Substitutions in a minibinder against a bacterial protein tyrosine phosphatase

Target sequence: MGNICRSPTAQGVFSTLLEQEGLTDLIEVDSAGTHAYHVGEPPDPRAQETASRHGVDLSMQRARRARSEDFMAFDYIVAMDQDNYHHLSAICPEGLEEKIHLLMDYAPEFRTREVPDPYYGGGSGFERVFDMVEAAAAGLLQEIKRKHL

Starting binder sequence: QPLSAAERFERYVEEHGDADFMRIRLNREALFERFLEQYGDPDASEEEQYRAFEAYRAERAAR

The binder's strand, residues 20 to 26, pairs with target strands around D30 and V78. Its first helix lies by target A66 to S68 and H87 to I91, while its other helices meet target L26 and the C-terminal end at L149. All structures and binding changes here are computed, and none has been confirmed by measurement. Each design is compared with the parent sequence, the best so far.

If R34Y+Y56R is introduced, the predicted verdict for binding is improvement. Binder Y34 keeps the arginine's contact with target L26 and adds target L149, while R56 retains a hydrogen bond to that residue's backbone. An aromatic ring plausibly suits these two leucines, though either substitution could be responsible. This becomes the parent sequence.

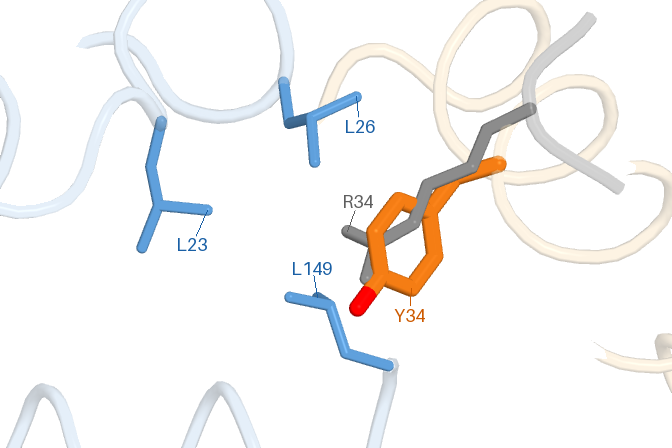
R34Y near target L23, L26 and L149, with the old side chain gray, the new one orange and target residues blue. These views use one predicted model apiece and draw its polar contacts as dashes; the text goes by what most predictions agree on, which may be fewer bonds.

F9L+F21Y in the binder is likely on par with the parent sequence, which stays. The smaller L9 keeps only target I91, giving up A66, R67 and S68. Binder Y21 preserves the ring's packing and adds a hydrogen bond to target D70, so loss and gain may offset each other.

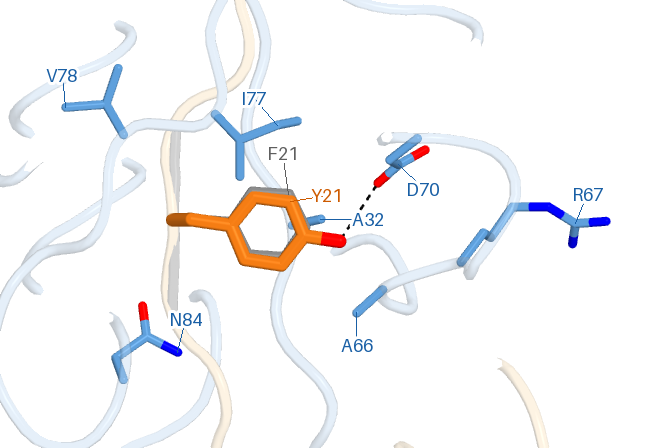
F21Y with target A32, A66, D70 and I77.

The modeled complex suggests that R23M+Y34W loosens binding, and it is set aside. Methionine packs against the target but cannot replace binder R23's salt bridges to target D30 and D70, a plausible cause. W34 still touches both target leucines, although binder Y39 loses its hydrogen bond to target L149.

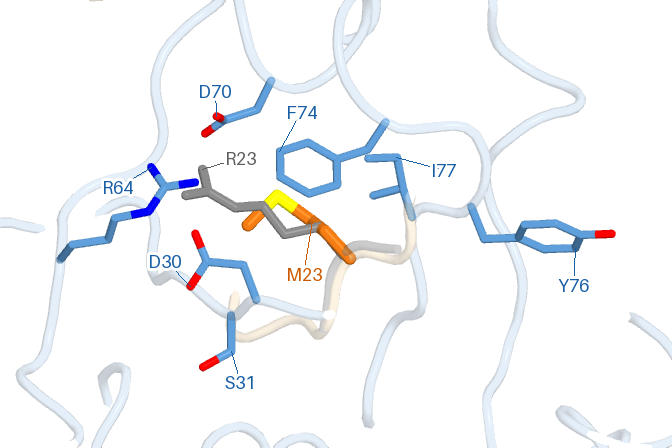
R23M with target D30, R64, D70 and F74.

If you make D18H+A19V, predicted binding stays put, as does the parent sequence. Binder H18 hydrogen-bonds to target H35, and the bulkier V19 adds packing on target T34 and H87. Neighboring binder D20 loses hold of target M80, perhaps canceling the gain.

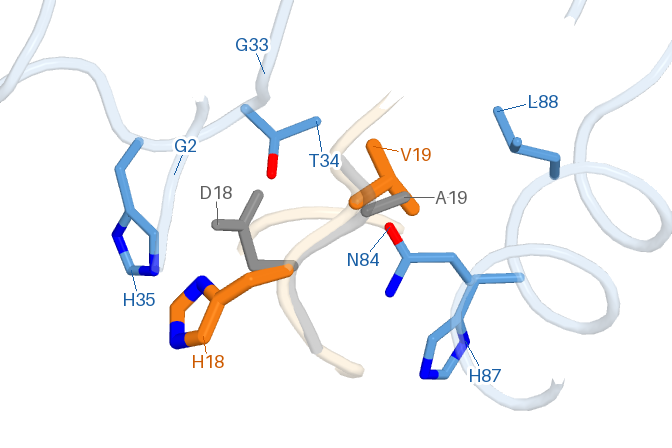
D18H+A19V with target T34, H35, H87 and L88.

With G17L+A19E, the computed verdict is no change, and neither is kept. Binder L17 makes only a backbone hydrogen bond, to target T34. E19 trades packing on target L88 for hydrogen bonds to N84 and H87, suggesting that this partly polar spot accepts a charge.

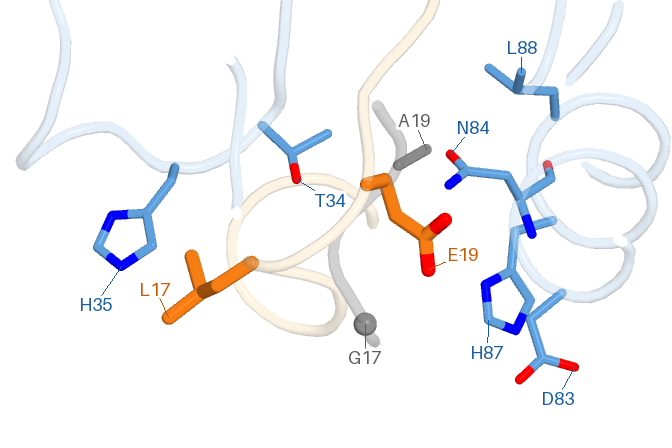
G17L+A19E with target T34, N84, H87 and L88.

F9Q+Y34I likely gives a poorer binder than the parent sequence and is dropped. Polar Q9 makes no lasting contact where phenylalanine covered target A66 to S68 and I91, and the shorter I34 no longer reaches target L149. Lost hydrophobic packing at either end could account for this.

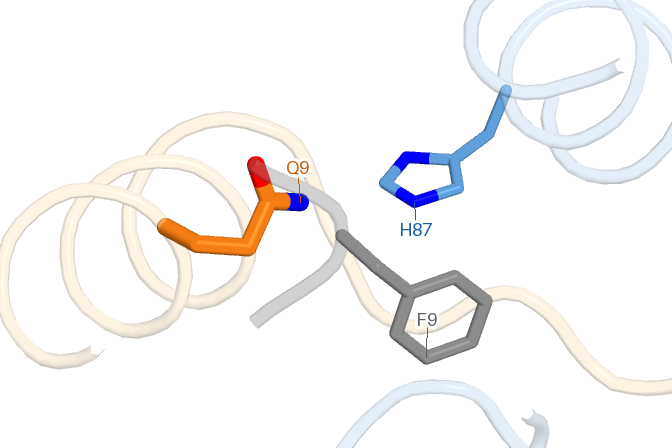
F9Q near target H87, with the old binder overlaid on the new pose.

The model suggests that I24T+R25S leaves binding unchanged, so the parent sequence stands. Binder T24 loses packing on target Y76, L140 and I144, and S25 loses the salt bridge to target E28. Both retain their backbone hydrogen bonds, so strand pairing may matter more here than the side chains.

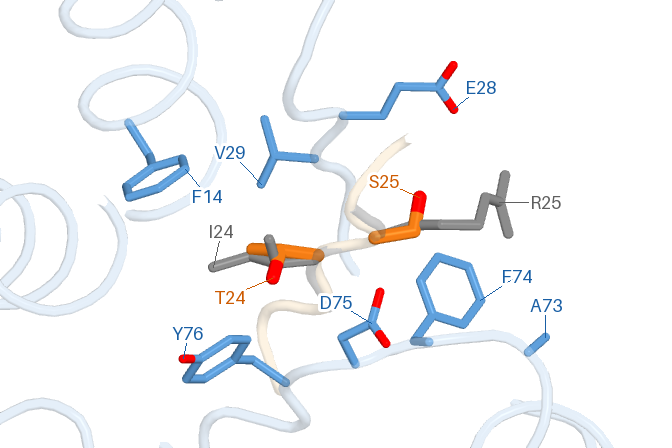
I24T+R25S with target F14, E28, V29 and Y76.

Make E10Q+G17Q, and expected binding holds level, so the pair is not retained. Neutral Q10 gives up the salt bridge to target R65, while Q17, like glycine, only grazes target T34 and H87. That salt bridge appears dispensable.

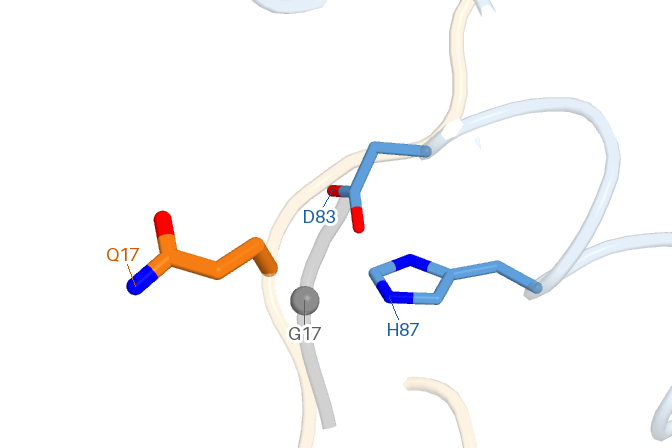
G17Q with target D83 and H87.

If F9L+D20E is introduced, the prediction is no change, and the parent sequence remains. Binder L9 keeps most of the phenylalanine's contacts this time. The longer E20 forms a salt bridge with target R6 and still hydrogen-bonds to S7, but loses backbone pairing with M80. Either acid seems to fit.

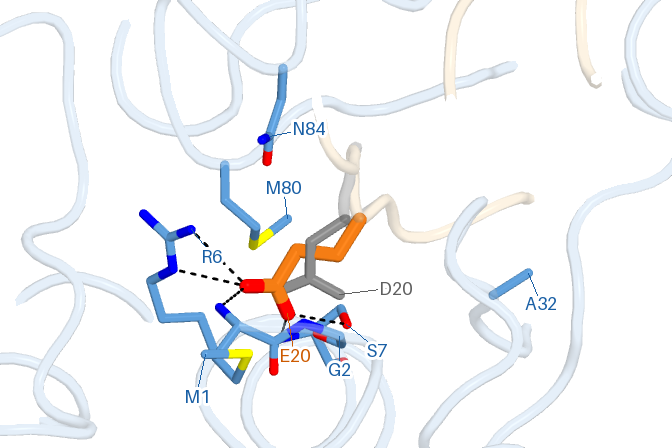
D20E with target R6, S7, M80 and N84.

A19L+E33A likely makes a better binder and becomes the parent sequence. Binder L19 keeps its backbone hydrogen bonds and target L88 contact, exchanging packing on N84 for T34 and H87. Position 33 has no stable target contact either way. Leucine may fill the space well, but valine touched these residues too without a predicted gain, so contacts alone do not explain the result.

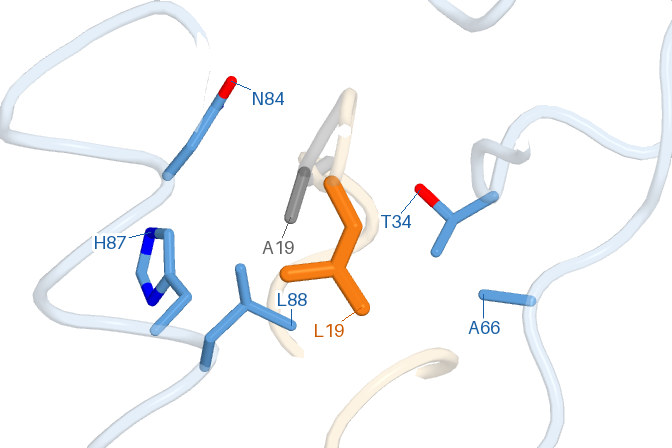
A19L with target T34, N84, H87 and L88.

The modeled complex suggests that F9L+D18E+R28E+E47A tightens binding, and all four are carried forward. Binder L9 retains only target R67 and I91, E18 loses backbone hydrogen bonds to target T34 and N84, and positions 28 and 47 make no firm contact. However, binder A5 now packs on target P93, and binder R8 hydrogen-bonds to the backbone of target A90 and I91. A reseated first helix may be the benefit. F9L cannot take the credit alone, since both earlier designs containing it came out level.

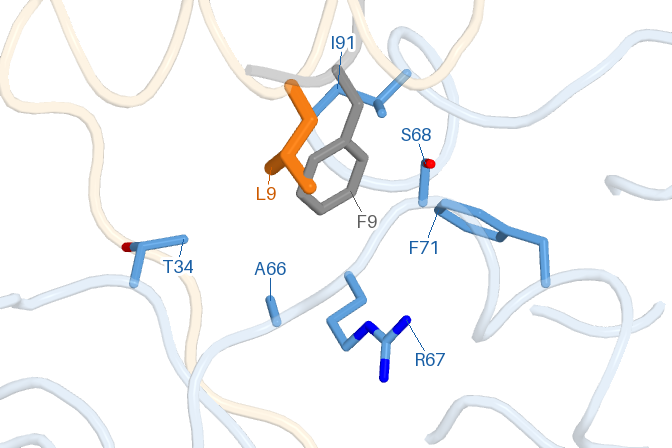
F9L with target A66, R67, S68, F71 and I91.

If you make Y12I+D20E+F21Y+R56W, predicted binding goes down, and the design is discarded. Binder I12 loses target I91, E20 loses target M80, as far as backbone pairing goes, and W56 replaces a hydrogen bond to target L149 with packing. Y21 gains hydrogen bonds to target R67 and D70, but the first helix loses its contacts with target C92 and P93. No single cause can be separated out.

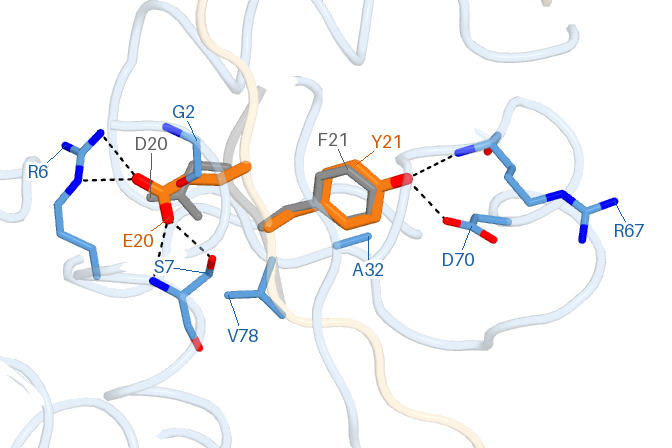
D20E+F21Y with target R6, S7, R67 and D70.

For L9F+E18D+L19V+F21Y, the computed verdict is impairment, leaving the parent sequence in place. Binder F9 regains its broad packing, D18 hydrogen-bonds to target T34 and H35, and Y21 bonds to target D70. V19 loses a hydrogen bond to target T34. Binder A5 leaves target P93 and R8 loses its bonds to target A90 and I91, which may outweigh the gains.

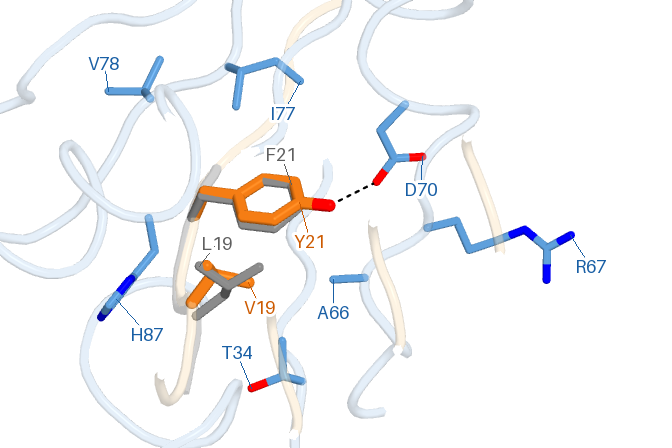
L19V+F21Y with target T34, A66, D70 and H87.

L31I+A61V is likely a poorer binder and is not kept. Binder I31 touches target L26 and L149 just as leucine did, and V61 adds packing on target K147. These contacts do not explain the decline. Both new side chains are beta-branched, which generally suits helices less well, and binder E18 now lies near the like-charged target D117.

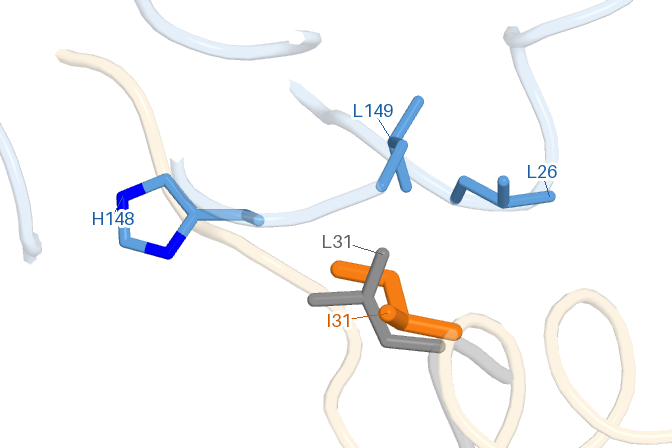
L31I with target L26, H148 and L149.

The model suggests that R8I+F21S weakens binding, so it is rejected. Binder I8 cannot make arginine's hydrogen bonds to the backbone of target A90, I91 and C92. S21 keeps its strand pairing but vacates the hydrophobic pocket of target A32, A66, I77 and L88. Either loss could be costly.

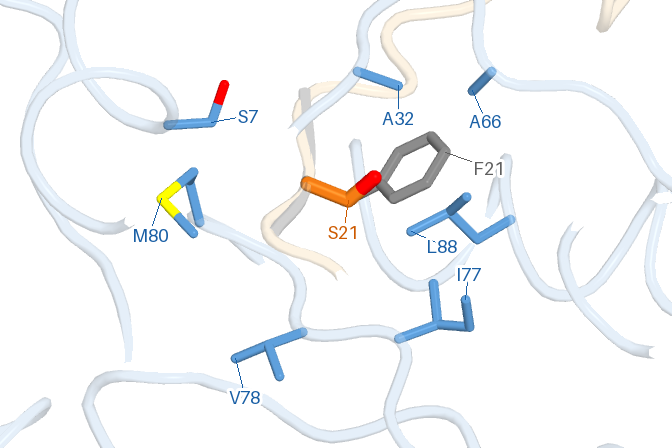
F21S with target A32, A66, I77 and L88.

Make E18D+F21Y, and expected binding falls, so the parent sequence holds. Binder D18 packs on target G2, and Y21 again bonds to target D70. Meanwhile binder A5 leaves target P93, and R8 loses its bond to target A90, hinting at a disturbed first helix.

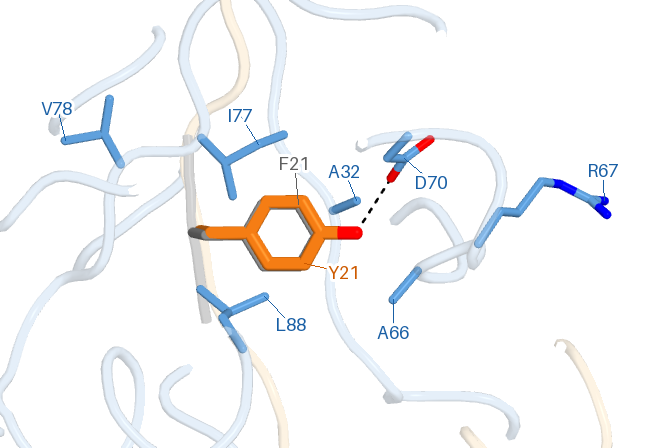
F21Y with target A66, R67, D70 and L88.

If E14A+F21Y is introduced, the predicted verdict is impairment, and it is not adopted. Binder position 14 has no persistent target contact before or after. Y21 bonds to target D70, while binder R8 loses its bonds to target A90 and C92. F21Y is never tested alone, but it accompanies one level result and four declines, so its hydroxyl may interfere with the later seating of the first helix.

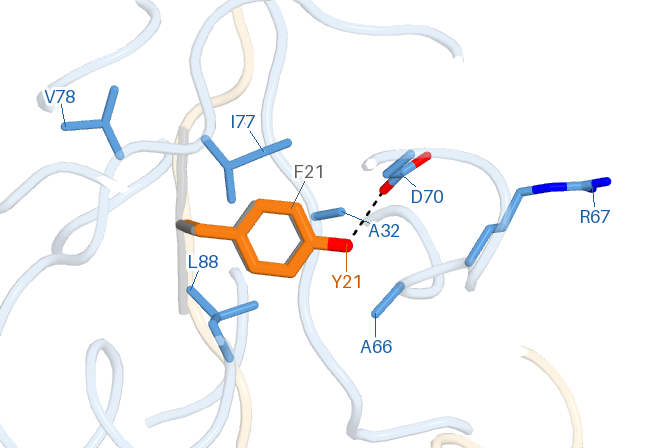
F21Y with target A32, R67, D70 and I77.

The best design overall carries F9L+D18E+A19L+R28E+E33A+R34Y+E47A+Y56R. It is predicted to bind far better than the starting binder, with a confidently modeled interface.

Final binder sequence: QPLSAAERLERYVEEHGELDFMRIRLNEEALFAYFLEQYGDPDASEAEQYRAFEARRAERAAR

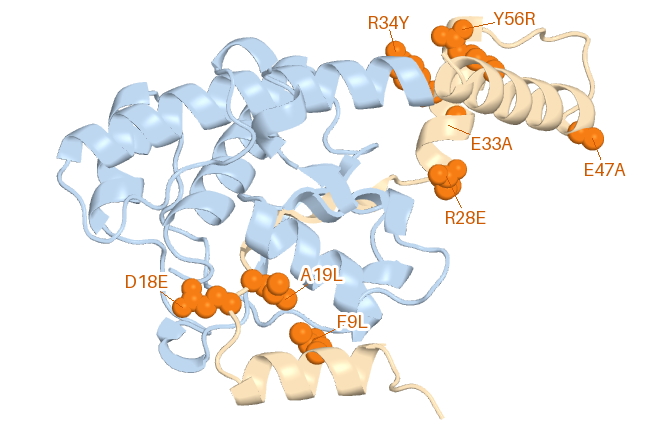
The whole final complex, with the target pale blue, the binder pale orange and side chains that differ from the start as orange spheres.

The predictions favor a binder whose strand pairs with the target backbone throughout. Along it, they favor an acid at 20 for target R6 and S7, phenylalanine at 21 for the hydrophobic pocket, and arginine at 23 for target D30 and D70. Binder M22 packs on target A10, F14 and V78 but is never varied. Positions 10, 17, 24 and 25 appear more tolerant.

On one flank, the favored arrangement has binder R8 bonding to the backbone of target A90 to C92, with L9 and Y12 against target I91 and L19 against target T34 and L88. On the other, binder L31 and Y34 cover target L26 and L149, and R56 bonds to the backbone of L149.

With the caveat that every substitution is made in combination, the predictions argue against removing arginine at 8 or 23, glutamine at 9, serine or tyrosine at 21, and isoleucine at 31 or 34. An added hydrogen bond appears to be a poor trade when the first helix loses its hold on the target.